# A minibinder against a helix-and-strand surface of a Hippea oxidoreductase

This site asks a binder to cover nonpolar side chains interspersed with lysines, glutamates and serines. Burying the former is generally favorable, but each polar group stripped of water needs a new partner. The target is pyruvate/ketoisovalerate oxidoreductase from Hippea, possibly a single domain of it, and the binder has 70 residues. All structures and binding effects described here are computed predictions, not experimental observations.

Target sequence: MKIVILGVGGMGAISLSKTIASMAISKGLSVKSSEIHGMAKKGGLVEIQMKVGEGLNGVVLQGEADFVIVLDERYREYGFAFLKKEGRLLMAEANVREQIAKEFGDVKFVSSYILGLFVKLGDVFIKDDALEVLRNFKDADKNLMAFGRGLK

Starting binder: MTREEKRELLKKKMKEILKEKKKKGASKTALLVKGDEVYGDLFSEEGTFYLPNTDVFEIFQEVYKELEEE

The predicted pose of the binder on its target:
């Protein structure tokens, strides 16, 4: 499974990638990742490329991604470049990001909302895989609530 | 620091912390989350302490295996 995550600093792109990796490792799946702009200051592009259950490295080329996850719509078109023909793009809309920031006090919880959308697809991961990871987080209650919203 | 020196420092700190948490009955998943927090603390203290996610998770697997053998 090839995944690309696109966001800006402070929106939880790195946290989301680590959550997905933790779910995979807990299931005995391999994970390889590359962080191409992960040194960005708050507000700069963060791009994470991941391979779950396959590959020797985390490099995902254009047109190869099974899933593209966009945490900021400014990068939607850039995200489409990674997507393979039958791949899926998931995005956090601006109104949802605003609602989450208001309700939970930080936009970072958008990452757990998007995780809910991702798990809802029912591919490699199920609800319990995410719950096992999220309940160990600092702010587990908020992350679990945001995740539940994305599952709906 | 070289990449290898960073890996050795992270492994040392991770093992110290996870050993205590394992003694208190933490699951593998709880140890994994905590191990990543150890890396996050090192990165927060010094921005030049960067390791790719793959390195961090490989080090966790090594530490976890060693703790299982003890």
């Amino acid at each position: 499974m090839k995944i690309v995550i696109l966001g800006v600093g402070g929106m939880g792109a790195i946290s989301l990638s680590k959550t997905i990796a933790s779910m995979a490792i807990s299931k005995g799946l391999s994970v390889k990742s590359s962080e191409i702009h992960g040194m960005a200051k708050k507000g700069g592009l963060v791009e994470i490329q991941m391979k779950v259950g396959e590959g020797l490295n985390g490099v995902v080329l254009q047109g190869e991604a099974d899933f593209v996850i966009v945490l900021d719509e400014r990068y939607r078109e850039y995200g489409f470049a990674f997507l393979k023909k039958e791949g899926r793009l998931l995005m956090a809309e601006a109104n949802v990001r605003e609602q989450i920031a208001k309700e939970f006090g930080d936009v970072k919880f958008v990452s757990s909302y998007i995780l809910g959308l991702f798990v809802k697809l029912g591919d490699v991961f199920i609800k319990d895989d995410a719950l096992e990871v999220l309940r160990n987080f600092k702010d587990a209650d908020k992350n679990l609530m945001a995740f539940g919203r994305g599952l709906k | 620091m070289t990449r290898e020196e960073k890996r050795e420092l992270l492994k040392k700190k991770m093992k110290e912390i996870l050993k205590e948490k394992k003694k208190k009955g933490a699951s593998k998943t709880a140890l994994l989350v905590k191990g990543d927090e150890v890396y996050g603390d090192l990165f927060s203290e010094e921005g030049t302490f960067y390791l790719p996610n793959t390195d961090v998770f490989e080090i966790f697997q090594e530490v976890y295996k060693e703790l299982e053998e003890e």

In the starting model, Leu32 on binder helix 2 rests against target Ser22 and Ile25, Val33 meets target Asn136 and Phe137, and Asp36 pairs with target Lys18. Binder helix 3 lays Phe57 across target Lys18, Ala21 and Ile25, and reaches a target strand carrying Lys32, Ser33 and Glu35. Each step modifies the running best, and substituted residues always belong to the binder.

## The target strand and neighboring helices

The first step puts alanine in place of Thr54 and lysine in place of Gln61, both on helix 3, and lowers predicted affinity. Alanine cannot make threonine's hydrogen bond to the backbone of target Ser33, while Gln61 only grazes target Ile25. The variant has no reliable modelled pose, so the cause is uncertain, and the starting design is kept.

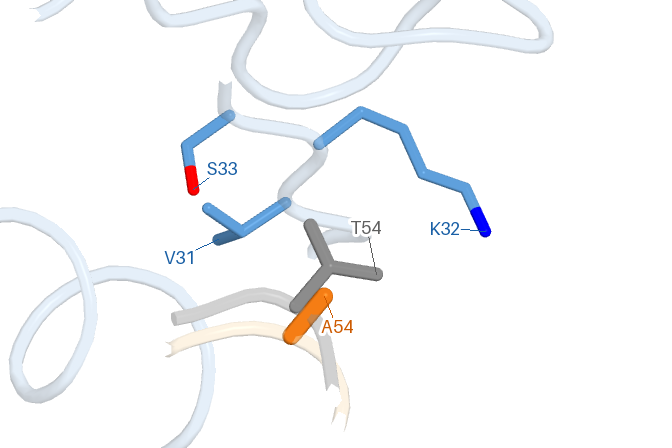
Alanine in place of Thr54 near target Val31, Lys32 and Ser33, with the old side chain gray, the new one orange and target residues blue. Throughout, dashed lines are the polar contacts of just the one model drawn; some don't hold up in repeat predictions, and the text doesn't count them.

Consider glutamine in place of Leu32 and tyrosine in place of Val33. Predicted affinity falls sharply relative to the running best, and both are dropped. No dependable placement emerges. A polar amide may suit target Ile25 poorly, or the ring may crowd target Asn136 and Phe137.

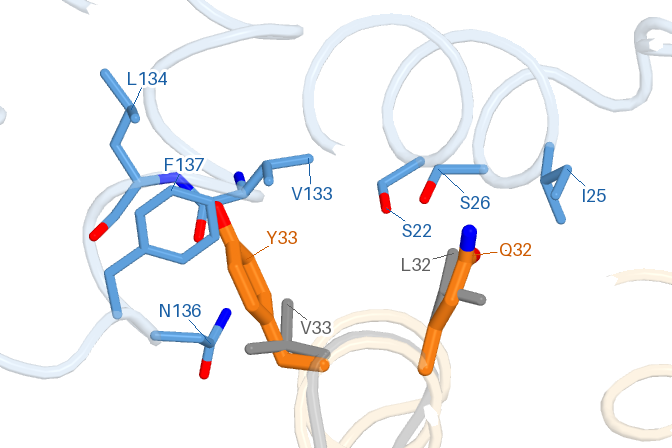
Glutamine in place of Leu32 and tyrosine in place of Val33, laid onto the earlier pose near target Ser22, Ile25, Asn136 and Phe137.

Predicted affinity with methionine in place of Asn53 and aspartate in place of Thr54 turns out much higher, and both are carried forward. Asn53 hydrogen-bonds to target Ser17 and Glu35, whereas methionine lies along target Ser17, Lys18 and Ala21. Asp54 keeps the bond to the target Ser33 backbone, adds one to its side chain and sits against target Lys32. Either nonpolar burial or fuller hydrogen bonding could underlie the gain.

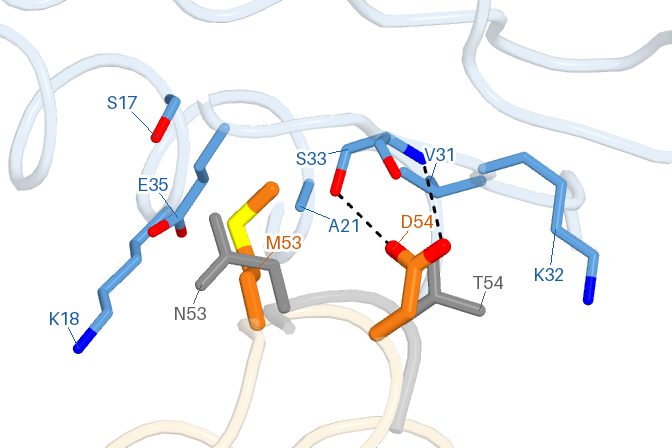
Methionine in place of Asn53 and aspartate in place of Thr54, with target Ser17, Lys18, Ala21, Lys32 and Ser33.

The predicted effect of glutamate in place of Asp54 is strongly negative, so aspartate stays. Glutamate forms a salt bridge with target Lys32, but binder Glu58 loses its own, and the hydrogen bonds to target Ser33 disappear. The extra methylene probably carries the carboxylate past the serine.

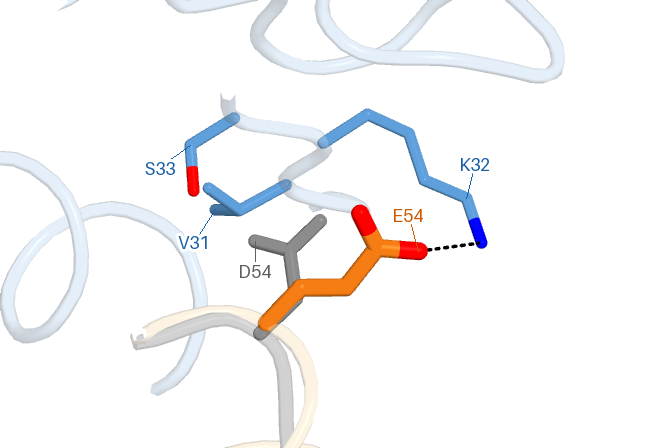
Glutamate in place of Asp54, beside target Val31, Lys32 and Ser33.

## Helix 2 and the target's lysines

Aspartate in place of Gly40 raises predicted affinity and joins the running best. Glycine makes no lasting target contact, whereas aspartate, a helical turn from binder Asp36, also forms a salt bridge with target Lys18. This pairing appears to outweigh the accompanying loss of the bridge from binder Glu58 to target Lys32.

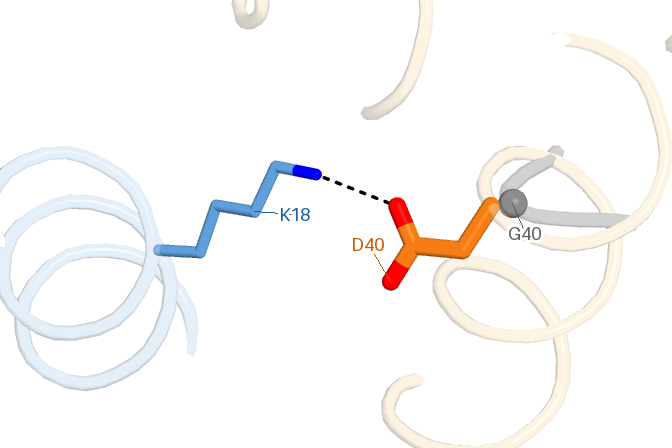
Aspartate in place of Gly40, with target Lys18.

Consider tyrosine in place of Glu37 and phenylalanine in place of Tyr39. Modelled affinity is lowered, and neither is retained. Glu37 touches target Lys138, while tyrosine also reaches target Phe137 and hydrogen-bonds to the Lys138 backbone. Position 39 merely brushes target Lys18 with either ring. These contacts do not explain the decline.

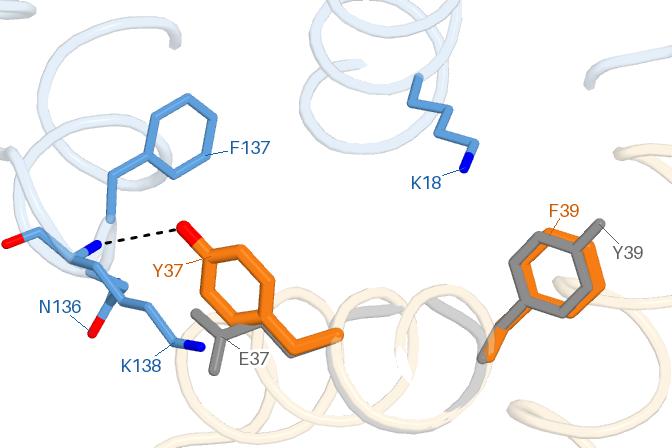
Tyrosine in place of Glu37 and phenylalanine in place of Tyr39, near target Lys18, Phe137 and Lys138.

With glutamate in place of Asp36 and leucine in place of Phe57, predicted affinity turns out lower, and the pair is discarded. Glu36 trades the salt bridge with target Lys18 for a hydrogen bond to target Ser22. Leucine keeps target Ile25 and reaches Val31, but leaves Lys18 and Ala21. Both withdraw from the same lysine, a plausible shared cost.

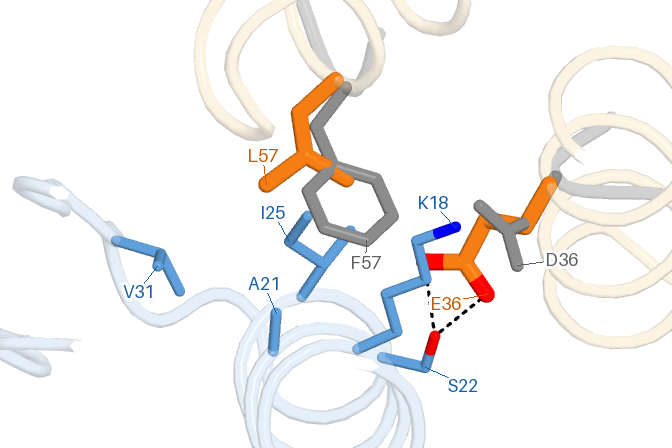
Glutamate in place of Asp36 and leucine in place of Phe57, with target Lys18, Ala21, Ser22, Ile25 and Val31.

The computed effect of glutamine in place of Glu37 and leucine in place of Phe43 is positive, and both are adopted. Glutamine gives up close contact with target Lys138 and only skims target residues 136 to 138. Neither side chain at position 43 steadily touches the target. Binder Glu58 regains its bridge to target Lys32, but the local contacts offer no clear explanation.

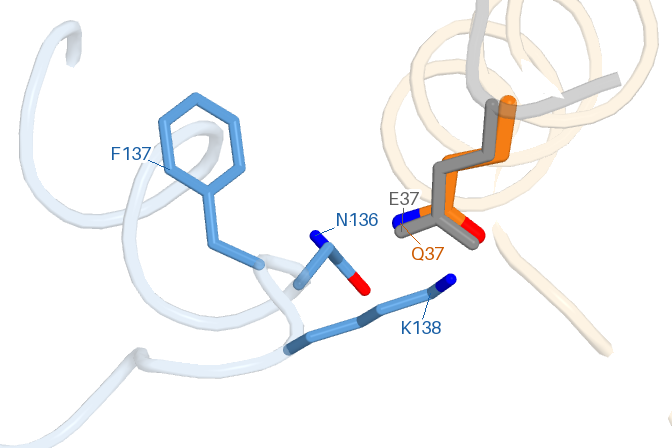
Glutamine in place of Glu37, near target Asn136, Phe137 and Lys138.

## Helix 3 beside the strand

Serine in place of Asp54 greatly lowers predicted affinity and is rejected. It makes only glancing contact with target Ser33, losing aspartate's hydrogen bonds there and its packing against target Lys32. The short, neutral hydroxyl apparently cannot stand in for the carboxylate.

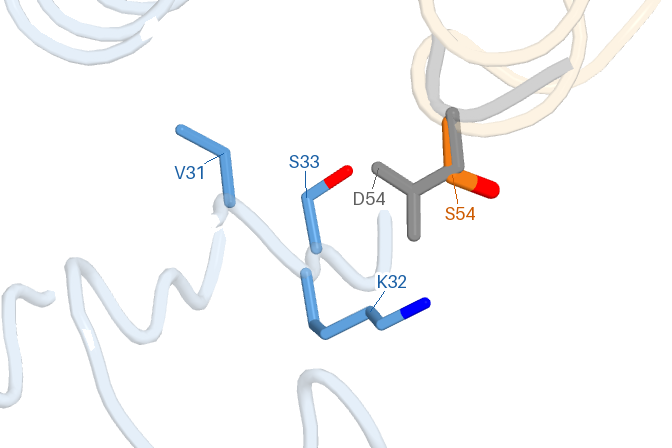
Serine in place of Asp54, beside target Val31, Lys32 and Ser33.

Consider tyrosine in place of Asp54. Expected affinity drops steeply, and aspartate remains. Tyrosine lies against target Lys32 and hydrogen-bonds to it, but the bonds to target Ser33 and the salt bridge from binder Glu58 are lost. As with glutamate, engaging the lysine seems a poor exchange for the serine.

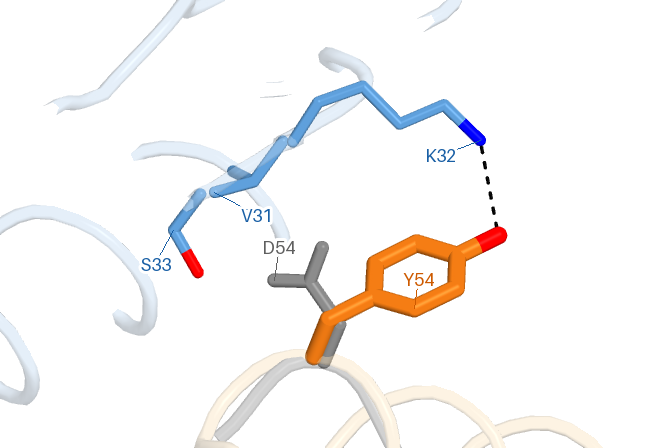
Tyrosine in place of Asp54, beside target Val31, Lys32 and Ser33.

Modelled affinity with phenylalanine in place of Met53 turns out far lower, so methionine is kept. The ring preserves contact with target Ser17, Lys18 and Ala21 and extends to Ser33 and Glu35, while binder Asp54 loses its packing against target Ser33. Despite touching more, the rigid ring may crowd its neighbor.

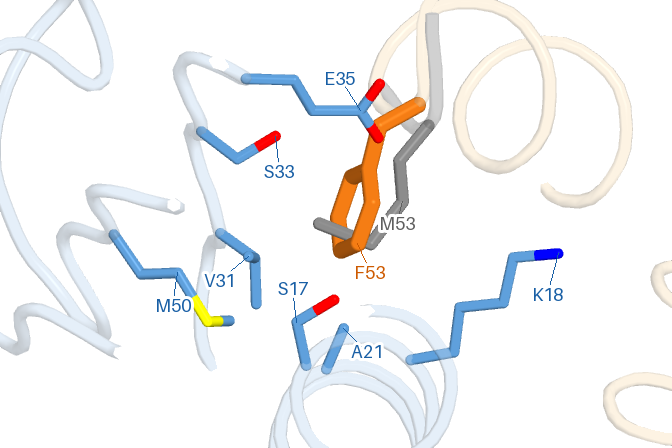
Phenylalanine in place of Met53, among target Ser17, Lys18, Ala21, Ser33 and Glu35.

The predicted effect of isoleucine in place of Val33 and serine in place of Asp54 is markedly negative, and neither is kept. Isoleucine meets target Asn136 and Phe137 as valine does, while serine again forfeits the bonds to target Ser33. Serine alone causes a large decline, so this step says little about isoleucine.

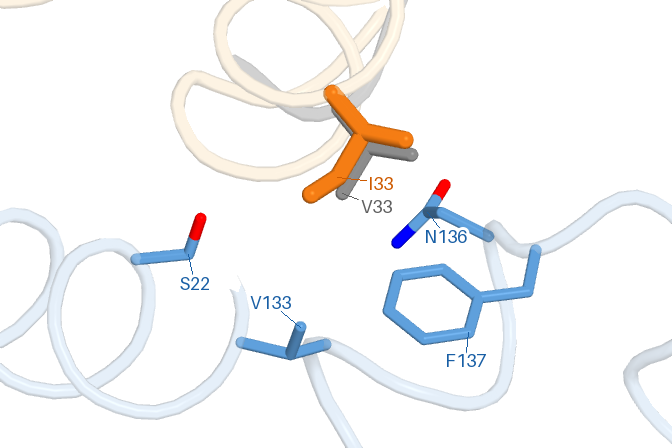
Isoleucine in place of Val33, near target Val133, Asn136 and Phe137.

Isoleucine in place of Met53, with asparagine in place of Gln61, lowers predicted affinity, leaving the running best unchanged. Isoleucine keeps target Lys18 but exchanges Ser17 and Ala21 for Glu35, to which its backbone hydrogen-bonds. Position 61 still only grazes target Ile25. Binder Gln37 gains a bond to the target Asn136 backbone, and binder Glu58 loses its salt bridge. The branched side chain may fit the target helix less well.

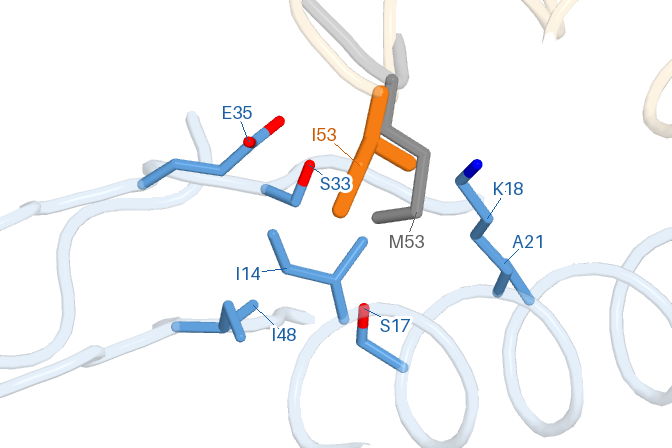
Isoleucine in place of Met53, with target Ser17, Lys18, Ala21 and Glu35.

Consider serine in place of Asp41 and threonine in place of Met53. Computed affinity is lowered, and both are set aside. Position 41 loses a faint contact with target Lys138. Threonine hydrogen-bonds to target Glu35, as the original asparagine does, but abandons methionine's packing along the target helix, which is probably the larger cost.

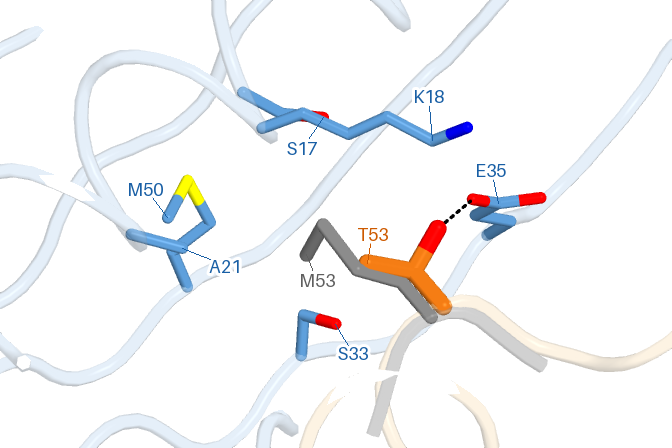
Threonine in place of Met53, with target Ser17, Lys18, Ala21 and Glu35.

## The nonpolar contacts and their polar borders

Predicted affinity with methionine in place of Gln37 and threonine in place of Phe57 turns out much lower, and the pair is dropped. Position 37 still just skims target residues 136 to 138. Threonine retains only target Ile25, and binder Asp36 loses its hold on target Lys18. The ring may help to position that lysine.

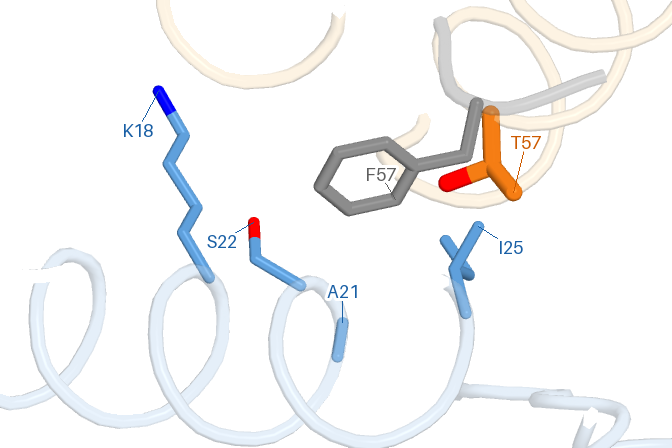
Threonine in place of Phe57, near target Lys18, Ala21, Ser22 and Ile25.

The modelled effect of histidine in place of Leu32 and tyrosine in place of Phe57 is strongly negative, so neither advances. Histidine keeps leucine's contacts and adds a hydrogen bond to target Ser22. Tyrosine holds target Ala21 but moves from Lys18 and Ile25 toward Val31. Binder Asp36 loses its salt bridge, and binder Met53 leaves target Ser17 and Lys18. Added polarity or bulk at either position may unsettle this cluster.

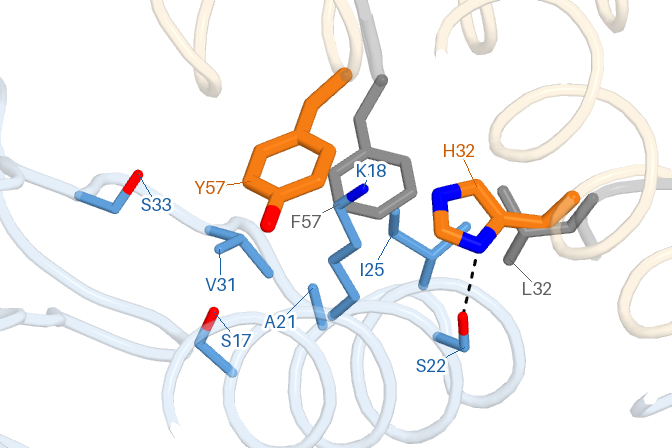
Histidine in place of Leu32 and tyrosine in place of Phe57, with target Lys18, Ala21, Ser22, Ile25 and Val31.

Methionine in place of Asp40, with serine in place of Met53, sharply lowers predicted affinity, and both are discarded. The variant cannot be placed on the target with confidence. It removes a carboxylate and a nonpolar chain that both engage target Lys18, and either loss could contribute.

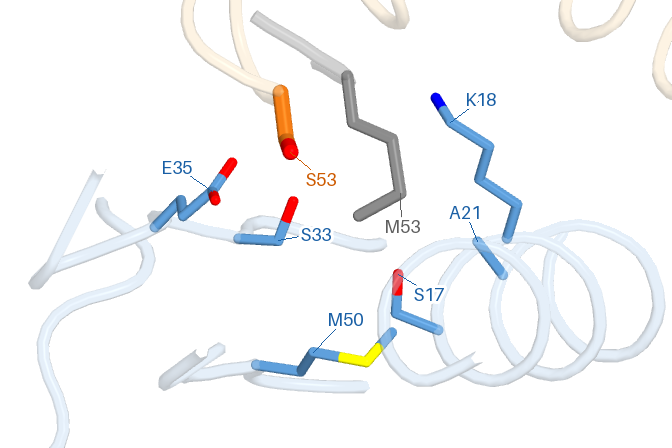
Serine in place of Met53, near target Ser17, Lys18, Ala21 and Glu35.

Consider tyrosine in place of Asp54 together with methionine in place of Gln61. Expected affinity is greatly lowered, and the running best stands. Tyrosine again bonds to target Lys32 instead of Ser33, and binder Glu58 loses its bridge. Methionine, like glutamine, scarcely reaches target Ile25 and does not rescue the variant.

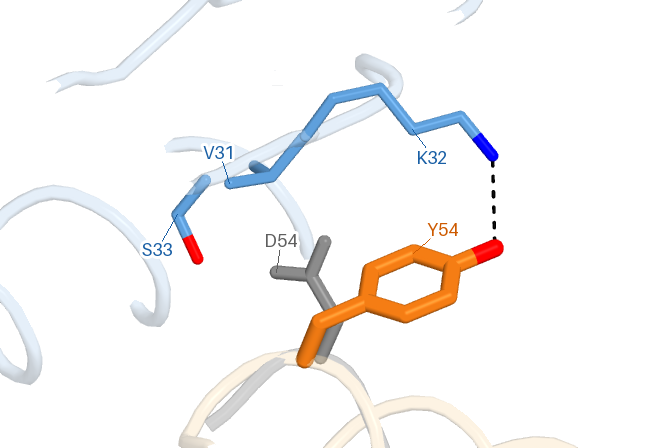
Tyrosine in place of Asp54, with target Val31, Lys32 and Ser33.

Predicted affinity with leucine in place of Val33 turns out far lower, and valine stays. Leucine keeps target Asn136 and Phe137 and adds Val133, so lost contacts cannot account for the result. The space may be too tight for the longer side chain.

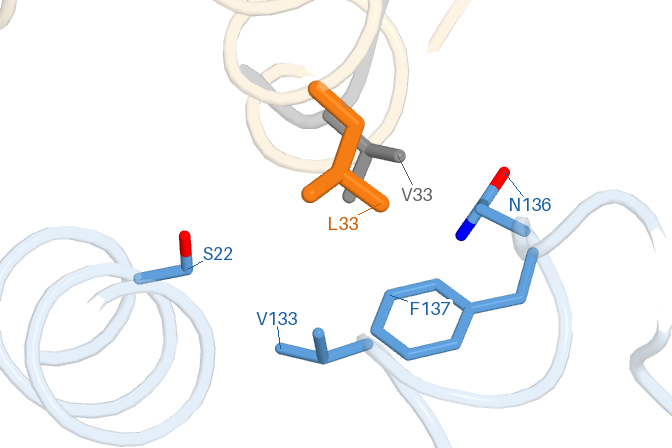
Leucine in place of Val33, against target Val133, Asn136 and Phe137.

## The assembled interface

The best design overall carries glutamine in place of Glu37, aspartate in place of Gly40, leucine in place of Phe43, methionine in place of Asn53 and aspartate in place of Thr54. Its interface is modelled with confidence, and its predicted binding is far better than that of the starting design.

Final binder: MTREEKRELLKKKMKEILKEKKKKGASKTALLVKGDQVYDDLLSEEGTFYLPMDDVFEIFQEVYKELEEE

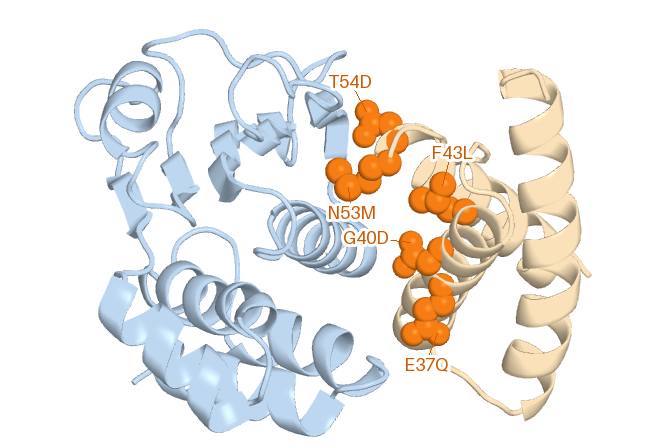
The final complex, with the target pale blue, the binder pale orange and side chains that differ from the start as orange spheres.

The predictions favor a binder that surrounds target Lys18, with aspartates at 36 and 40 meeting its charge, and flexible Met53 and aromatic Phe57 covering its aliphatic stem and target Ala21. At the strand they favor aspartate at 54, hydrogen-bonded to target Ser33. Compact nonpolar residues suit helix 2, with Leu32 against target Ile25 and Val33 against target Phe137, although the evidence at 32, 36 and 57 comes only from paired substitutions. Binder Thr29, Tyr50 and Glu58, never varied, supply polar links to target Ser26, Glu35 and Lys32.

The predictions disfavor longer or smaller replacements at 54, aromatic, branched or small polar residues at 53, and leucine at 33. On this surface, an added contact tends not to pay when it disturbs the arrangement around target Lys18 or Ser33.